Mutational analysis of a nanobody designed against a DUF424 family protein

The target is a DUF424 family protein, or possibly one domain of it, from Candidatus Woesearchaeota archaeon.

Target sequence: MNIKIHKTKFSTTVALCDSNLIGKILKDKNPEIKLSERFYKGEDLSEEKVIAILKGANSTNIVGEKSIRIALKAGVIDKENIRKIKGVPFAISIAL

Starting nanobody, numbered sequentially like the target rather than by an antibody scheme: EVQLVESGGGLVQAGGSLRLSCVASGISLEDDINAWYRQPPGNERDWVATIDDDRLTYADSVKGRFTVSRDNAKNTLYLQMNSLEPEDTATYYCWDYDADIWGQGTLVTVSS

Co-folded model of the target and the binder:
């Protein structure tokens, strides 16, 4: 899985994406939805390592079957927050 | 050469305390993400705690008992373990995010 950490001085957003999905276009118009490398391409890490990073995030952006399963296991998202575009599951969370 | 070396494990009575150290060489821990994991005998390796600058996070099973910290001048990661329970028995590993490396582990045994 690919994990990318986006930090500001006030918050950390973690993007977690199945590596095989990066660069794919999920919706090609009105509007275009692309799994851009700039946002999703980071380090390719195993599940056990990804959990250490996810638990510290202020917000998460999770895309793909493997990534969603791990995020559920880590407790950073709930099943009710999972959406699909063209059969690809995704979820966005914000920690309060 | 890049490596992490854990130390400070041993045998301790339930209710006791231990402090684990992880000394890094060949890399700097400053401005990095570091974590502690543990592997109980016959089980999978589990996440314990993460330090990322001033952000400290803990597994629910250790909150309030364990404290992760880092001394950048000594290039050393610490895990202070208080109120130890037999369920804390495991080999403890440190992990460095930037280099994606593990230490060799240090064994902690907590007896009743």
């Amino acid at each position: 899985m690919n994990i990318k950490i986006h930090k500001t001085k006030f918050s950390t957003t973690v993007a977690l994406c199945d590596s095989n999905l990066i660069g794919k276009i999920l919706k090609d118009k009105n509007p275009e939805i692309k799994l851009s490398e700039r946002f999703y391409k980071g380090e390719d890490l195993s599940e056990e390592k990804v959990i250490a990073i996810l638990k510290g995030a202020n917000s998460t952006n999770i895309v793909g079957e493997k990534s969603i399963r791990i995020a559920l296991k880590a407790g950073v998202i709930d099943k009710e927050n999972i959406r699909k575009i063209k059969g690809v599951p995704f979820a966005i969370s914000i920690a309060l | 050469e890049v490596q992490l070396v854990e130390s400070g494990g041993g045998l301790v009575q339930a209710g006791g305390s231990l402090r684990l150290s992880c000394v890094a060489s060949g890399i700097s821990l400053e401005d990095d993400i570091n974590a502690w994991y543990r592997q109980p005998p016959g089980n999978e390796r589990d996440w314990v705690a993460t330090i990322d600058d001033d952000r400290l996070t803990y597994a629910d099973s250790v909150k309030g008992r364990f404290t992760v910290s880092r001394d950048n001048a000594k290039n050393t990661l610490y895990l202070q373990m208080n109120s130890l329970e037999p369920e804390d028995t495991a080999t403890y590993y440190c992990w460095d995010y930037d280099a994606d490396i593990w230490g060799q582990g240090t064994l902690v045994t907590v007896s009743s």

All structures and binding outcomes described here are computational predictions, not measurements.

The first variant adds D52E and R55Q to CDR2 of the starting nanobody, which is the initial template. Predicted binding is greatly reduced. In the template, binder D52 forms a salt bridge with target K7, and binder R55 rests against target G56 and hydrogen bonds to its backbone. The variant has no reliable pose. Glutamate keeps the charge but reaches farther, while glutamine is shorter than arginine and neutral, so either could upset the fit.

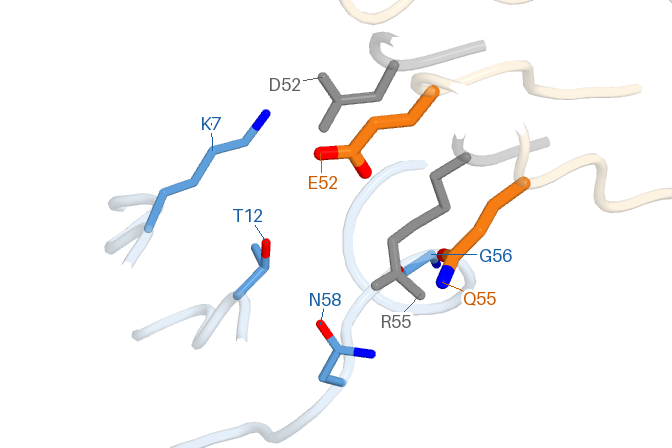
Mutations D52E and R55Q near target K7, T12, G56 and N58, with old side chains in gray, new ones in orange and target residues in blue. Here and below, any dashes link polar atoms that lie close in one sampled model; only those that persist from model to model count as bonds in the text.

The CDR2 mutation T50R is strongly disfavored by the calculation. Binder T50 hydrogen bonds to the backbone of target A52, and with arginine in its place the model cannot settle on a binding mode. A small hydroxyl-bearing residue can approach a helix closely, where a long, charged one probably lacks room.

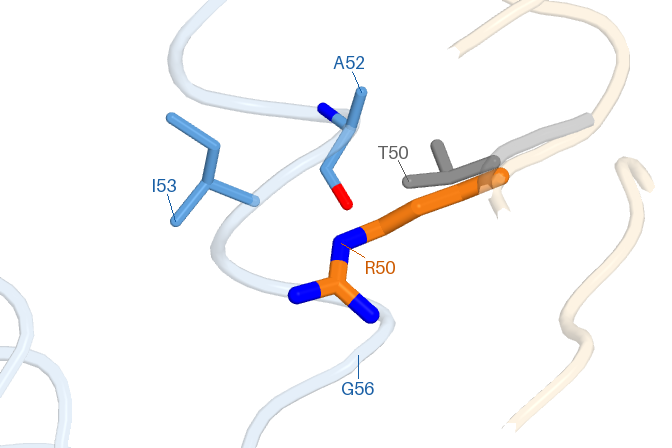
Mutation T50R with target A52, I53 and G56.

A variant carrying W95G and Y97I in CDR3 underperforms badly in silico. In the template, binder W95 covers target L45, K49 and I53, and binder Y97 lies against target I5, E43, L45 and I53. No dependable complex emerges without these rings. Their removal plausibly leaves a largely hydrophobic patch uncovered, although the two mutations cannot be judged separately here.

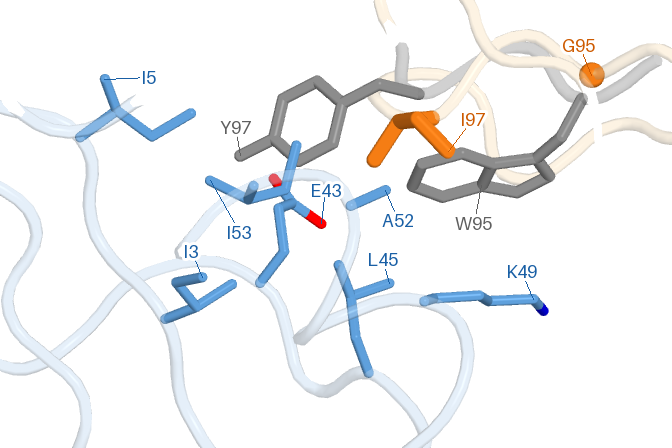
Mutations W95G and Y97I laid onto the template pose, with target I5, E43, L45, K49 and I53.

With D52N alone in CDR2, predicted binding is improved. The salt bridge to target K7 gives way to hydrogen bonds from binder N52 to target K7, T12 and the backbone of G56, against which it also packs. Unlike aspartate, asparagine can donate as well as accept hydrogen bonds, which likely suits this site.

Nearby contacts shift too. The backbone of binder D31 bonds to target K7, binder T57 bonds to the backbone of target K55, and binder R55 moves its backbone bond from target G56 to A57. Packing is lost between binder I33 and target I53, and between binder W95 and target L45. The D52N design becomes the template.

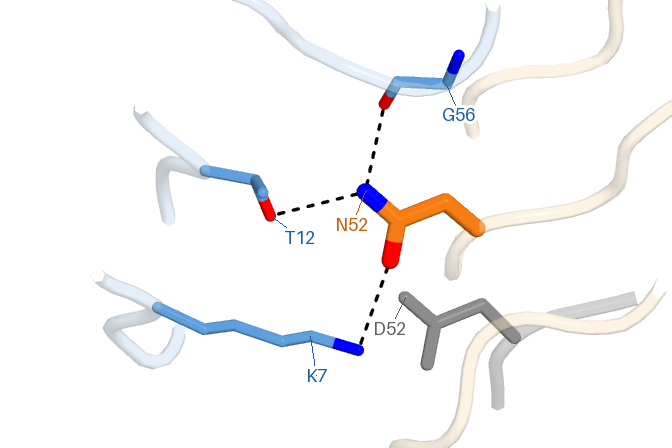
Mutation D52N with target K7, T12 and G56.

The CDR3 mutation D100N makes the nanobody less likely to bind, by the model. Binder D100 packs against target K49 and forms a salt bridge with it, whereas N100 offers only a hydrogen bond. The exchange that helps at position 52 brings no additional partners here, so the lost charge pairing is the likely cost.

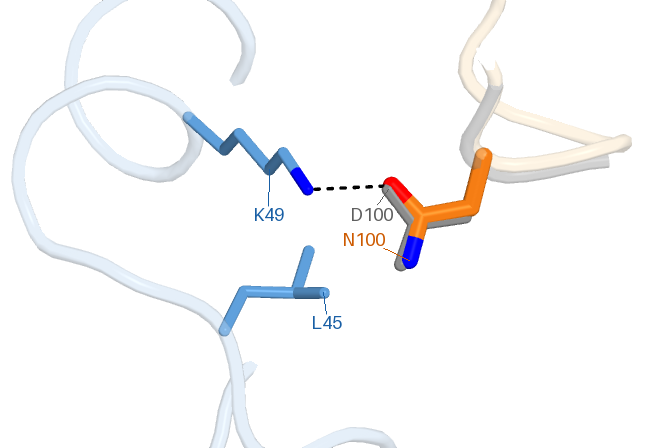
Mutation D100N with target L45 and K49.

Placing leucine in CDR2 through N52L sharply reduces predicted binding. Binder L52 still touches target T12 and G56, but its side chain cannot make the hydrogen bonds of asparagine. Binder R55 returns its backbone bond from target A57 to G56 while losing its packing there, and framework Y37 of the binder no longer packs against target A52. The site appears to need polar groups as well as a filling of about the right size.

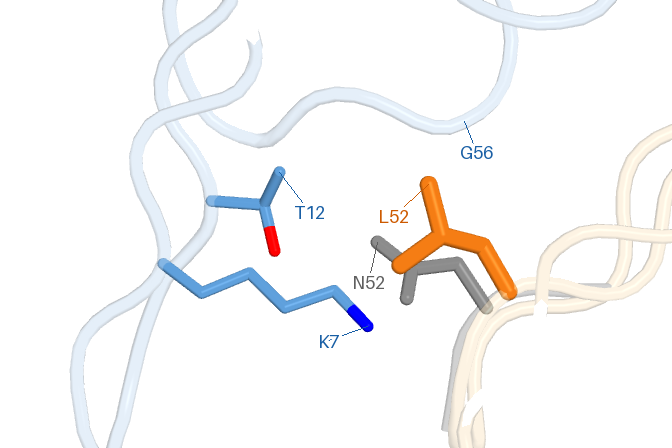
Mutation N52L with target K7, T12 and G56.

For the CDR2 pair D53L and L56I, predicted binding is essentially unchanged. Binder residue 53 trades its salt bridge with target K7 for nonpolar contact with the same lysine, and binder residue 56 has no lasting contact in either form. This salt bridge therefore seems dispensable, perhaps because binder N52 already engages K7. The template is retained.

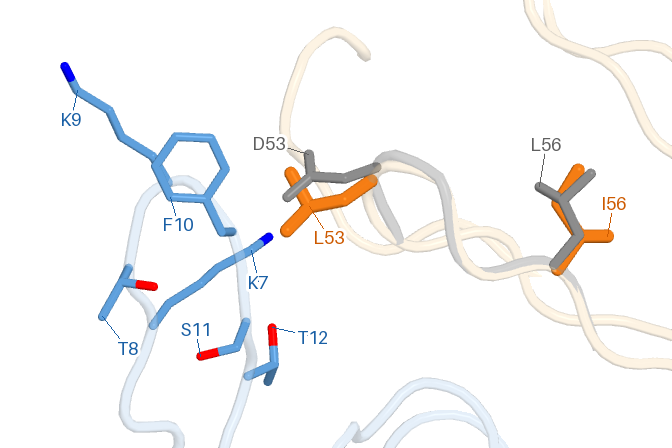
Mutations D53L and L56I with target residues K7 through T12.

The combination of D31N in CDR1 and D53Y in CDR2 is disfavored by the calculation. Binder residue 31 keeps its hydrogen bond to target K7, as expected for a bond made through the backbone. Binder Y53 lies against target K7 and K9 in place of the salt bridge. Since the leucine variant tolerates losing that bridge, the bulky ring or the change at position 31 may be responsible, but the contacts do not say which.

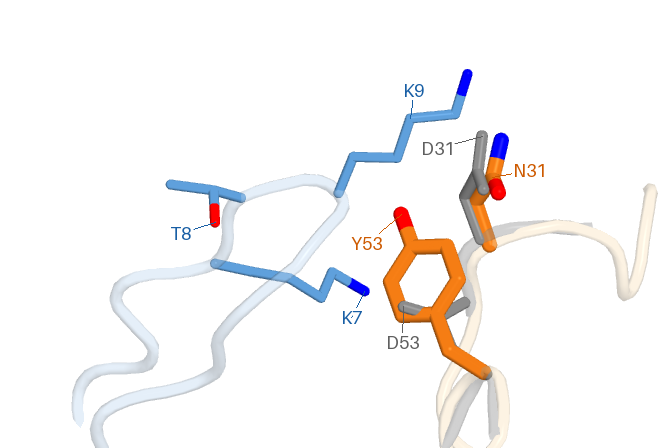
Mutations D31N and D53Y with target K7, T8 and K9.

With D32Q in CDR1 and R55V in CDR2, the design underperforms the template in silico. Binder residue 32 only grazes target K7 before and after. Binder V55 stays against target G56 but lacks the arginine's packing and backbone hydrogen bond at target A57. Elsewhere, binder T50 gains contact with target K55, and binder Y97 loses contact with target E43. The shorter reach of valine is a plausible cause, though it is not tested alone.

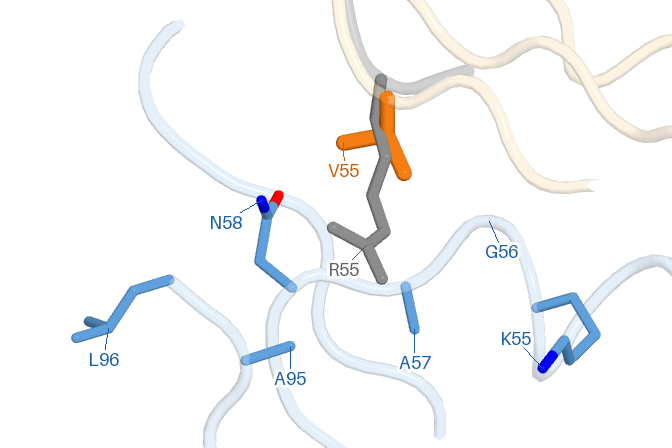
Mutation R55V with target K55, G56, A57, N58, A95 and L96.

The single CDR3 mutation Y97L leaves predicted binding about level with the template. Binder L97 keeps the contacts with target I5 and I53 while giving up E43 and L45, and the backbone bond from binder D31 to target K7 disappears. Covering the isoleucines may be this position's main role, and an aliphatic side chain can do that. Tyrosine stays in the template.

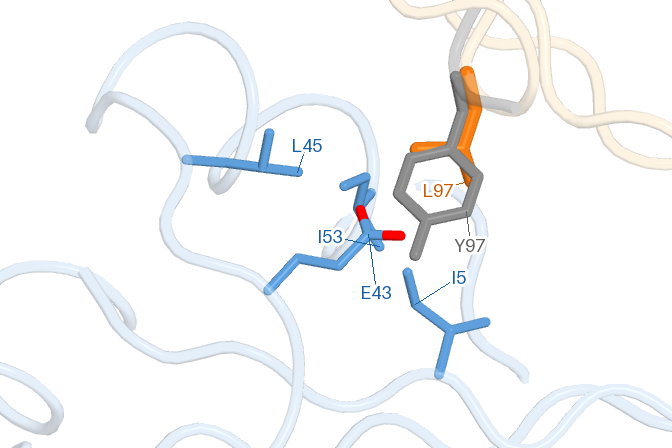
Mutation Y97L with target I5, E43, L45 and I53.

Introducing R55D and T57W into CDR2 makes binding far less likely, by the model. Binder D55 leaves target G56 and A57 to form a salt bridge with target K7. Binder W57 packs against target K55 and G56 and bonds to the backbone of target A52, replacing the threonine's bond to the K55 backbone. Although binder W95 regains target L45, binder N52 loses its bonds to target T12 and G56, and binder D31 its bond to target K7. The new contacts seem to come at the expense of the network around N52.

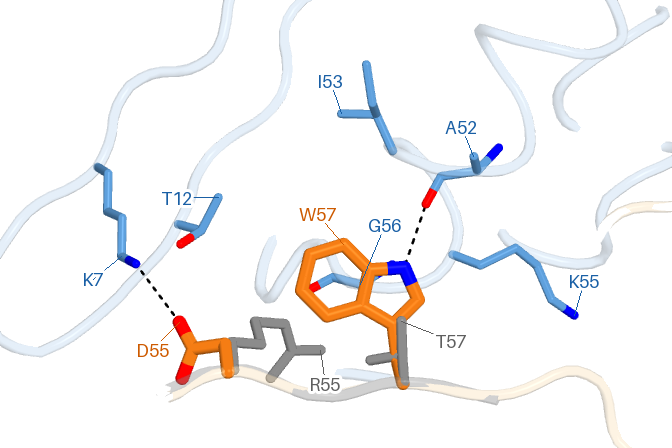
Mutations R55D and T57W, with the old binder laid onto the new pose, near target K7, T12, A52, I53, K55 and G56.

Predicted binding is reduced when N52D and R55K are combined in CDR2. Binder D52 again makes only a salt bridge with target K7, and binder K55 packs on target G56 and bonds to its backbone instead of that of A57. The starting contacts of binder I33 and W95 return, while the hydrogen bonds gained by binder D31 and T57 vanish. This looks like a reversal of D52N, although the lysine may also contribute.

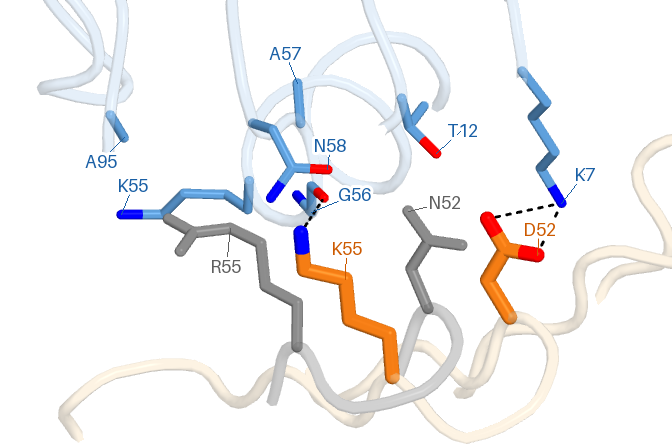
Mutations N52D and R55K with target K7, T12, K55, G56, A57 and N58.

The pairing of D31E in CDR1 with D100S in CDR3 is heavily disfavored by the calculation. In the template, binder D31 contacts target K7 through its backbone and binder D100 pairs with target K49. The variant cannot be placed with confidence. Serine removes the charge at position 100, which fits the D100N result, but the longer side chain at position 31 may share in the loss.

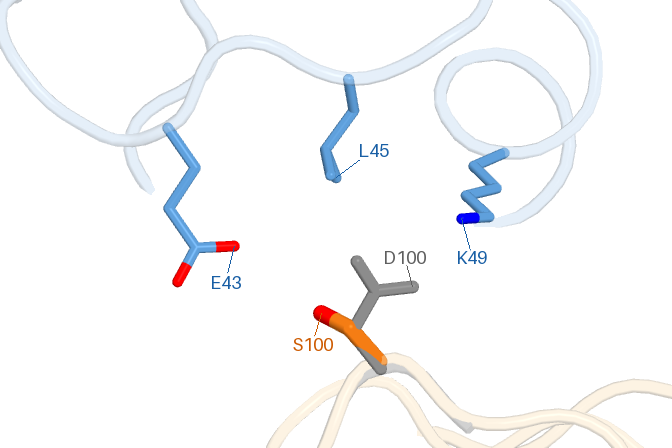
Mutation D100S laid onto the template pose, with target E43, L45 and K49.

A variant with D32S in CDR1 and D53N in CDR2 outperforms the template in silico. Binder N53 hydrogen bonds to target K7 where aspartate made a salt bridge. Binder residue 32 goes from a glancing contact with K7 to no persistent contact, and binder D31 loses its backbone bond to that lysine. The contacts do not readily explain the gain. Thinning a cluster of acidic residues might ease repulsion within the binder, but neither mutation can be credited alone. Both are carried into the new template.

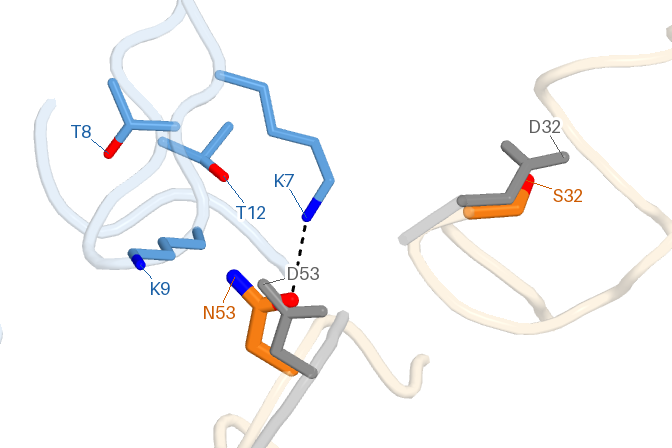
Mutations D32S and D53N with target K7, T8, K9 and T12.

With D31K in CDR1 and W95Y in CDR3, predicted binding falls steeply. Binder D31 now makes only marginal contact with target K7, whereas binder W95 packs against target K49 and I53. The variant yields no trustworthy pose. Tyrosine may cover that surface less well than tryptophan, and a new lysine near target K7 could add repulsion.

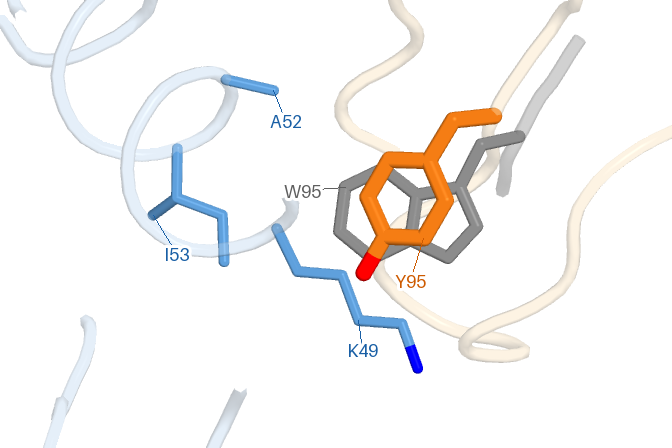
Mutation W95Y with target K49, A52 and I53.

The variant combining A35F in CDR1 with D100N in CDR3 is much less likely to bind, by the model. Binder A35 just brushes target A52 in the template, and binder D100 supplies the salt bridge to target K49. No convincing complex is found after the change. D100N alone leaves a pose intact on the previous template, so crowding by phenylalanine may account for the greater damage.

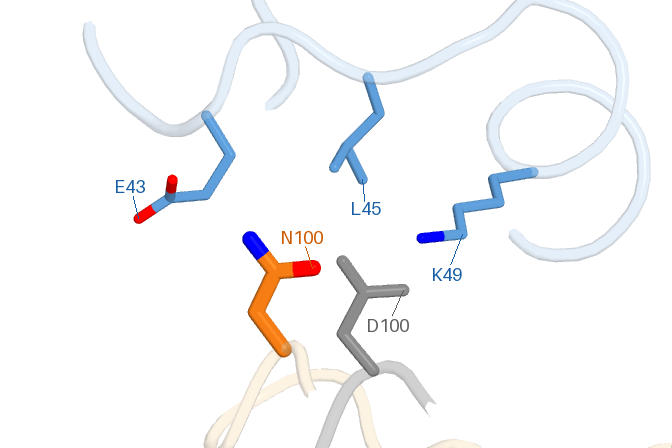
Mutation D100N with target E43, L45 and K49.

On its own, W95Q in CDR3 causes a large reduction in predicted binding. The binder's indole ring lies against target I53 and K49, and with glutamine the pose becomes uncertain. This variant isolates position 95 and suggests that it needs a broad hydrophobic face, consistent with the variants containing glycine or tyrosine there.

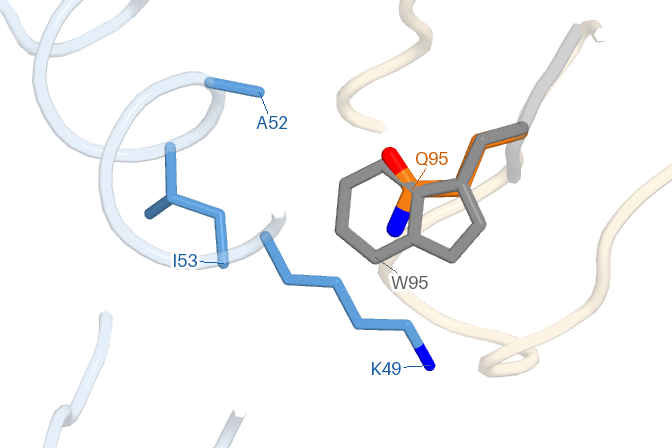
Mutation W95Q with target K49, A52 and I53.

The calculation strongly disfavors N53F in CDR2 together with Y97F in CDR3. Binder F53 packs against target K7 instead of hydrogen bonding to it, and binder D31 recovers its backbone bond to K7. Binder F97 keeps the tyrosine's packing but lacks the hydroxyl that, in this template, bonds to target E43. The earlier tolerance of Y97L and the decline in the D53Y variant cast suspicion on a ring at position 53, but the lost hydroxyl could also matter.

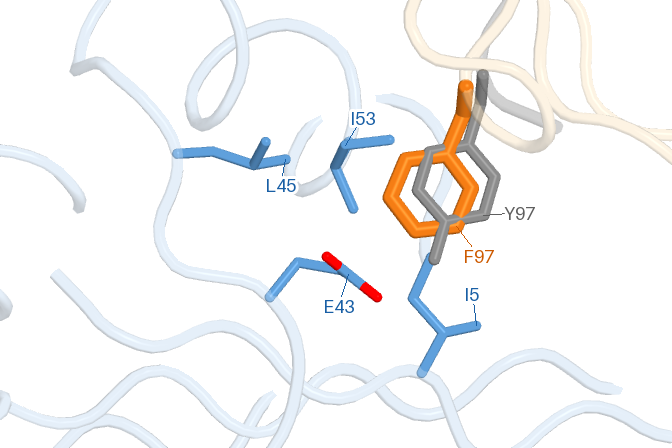
Mutation Y97F with target I5, E43, L45 and I53.

A design with T50N and N53D in CDR2 underperforms by a wide margin in silico. In the template, binder T50 bonds to the backbone of target A52 and binder N53 to target K7, while the variant has no well-defined pose. Aspartate at position 53 is compatible with a pose in earlier templates, so T50N is the likelier cause. As with T50R, a larger side chain may not fit against the helix.

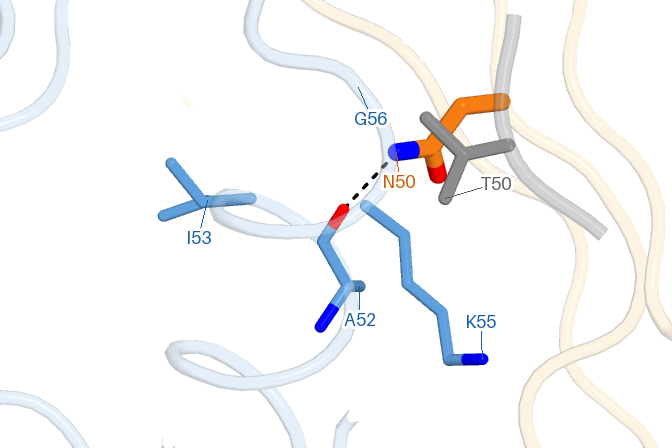
Mutation T50N with target A52, I53, K55 and G56.

The best design overall carries D32S, D52N and D53N. Its modelled interface is confident, and its predicted binding is greatly improved over the starting nanobody.

Final sequence: EVQLVESGGGLVQAGGSLRLSCVASGISLEDSINAWYRQPPGNERDWVATINNDRLTYADSVKGRFTVSRDNAKNTLYLQMNSLEPEDTATYYCWDYDADIWGQGTLVTVSS

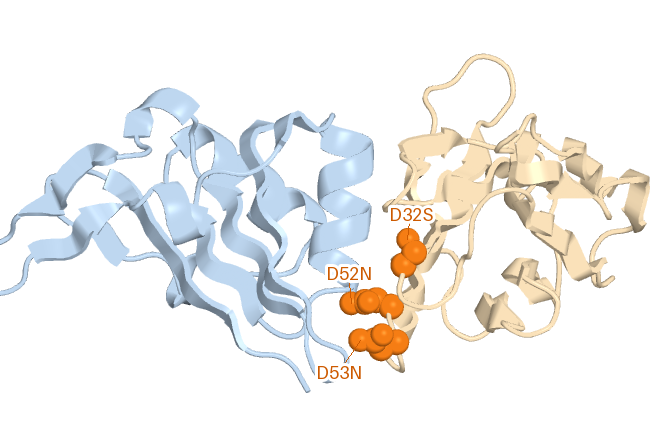
The final complex, with the target in pale blue, the binder in pale orange and side chains that differ from the start as orange spheres.

The predictions favor a binder that covers the target helix from E48 to G56 and the strand residues beside it. On that helix, they favor tryptophan at binder position 95 against target K49 and I53, aspartate at 100 to pair with target K49, and a small threonine at 50 against the backbone of target A52. Position 97 suits a hydrophobic side chain over target I5 and I53, with tyrosine and leucine comparable where tested. Binder framework residues Y37, W47 and W102 pack along the same helix, and binder R45 forms a salt bridge with target E48, though none of these is varied.

Near target K7, the predictions favor neutral hydrogen bonding. Asparagine at binder position 52 links target K7, T12 and G56, and asparagine at 53 is favored together with serine at 32. Binder R55 and T57 bond to the backbone of target K55 and, for R55, A57, and every variant replacing them fares worse, always with more than one mutation present. The calculations argue against enlarging position 50, shrinking 95, neutralizing 100 or putting leucine at 52. Less certainly, since they appear only in combinations, aromatic rings at 35, 53 and 57 are also best avoided.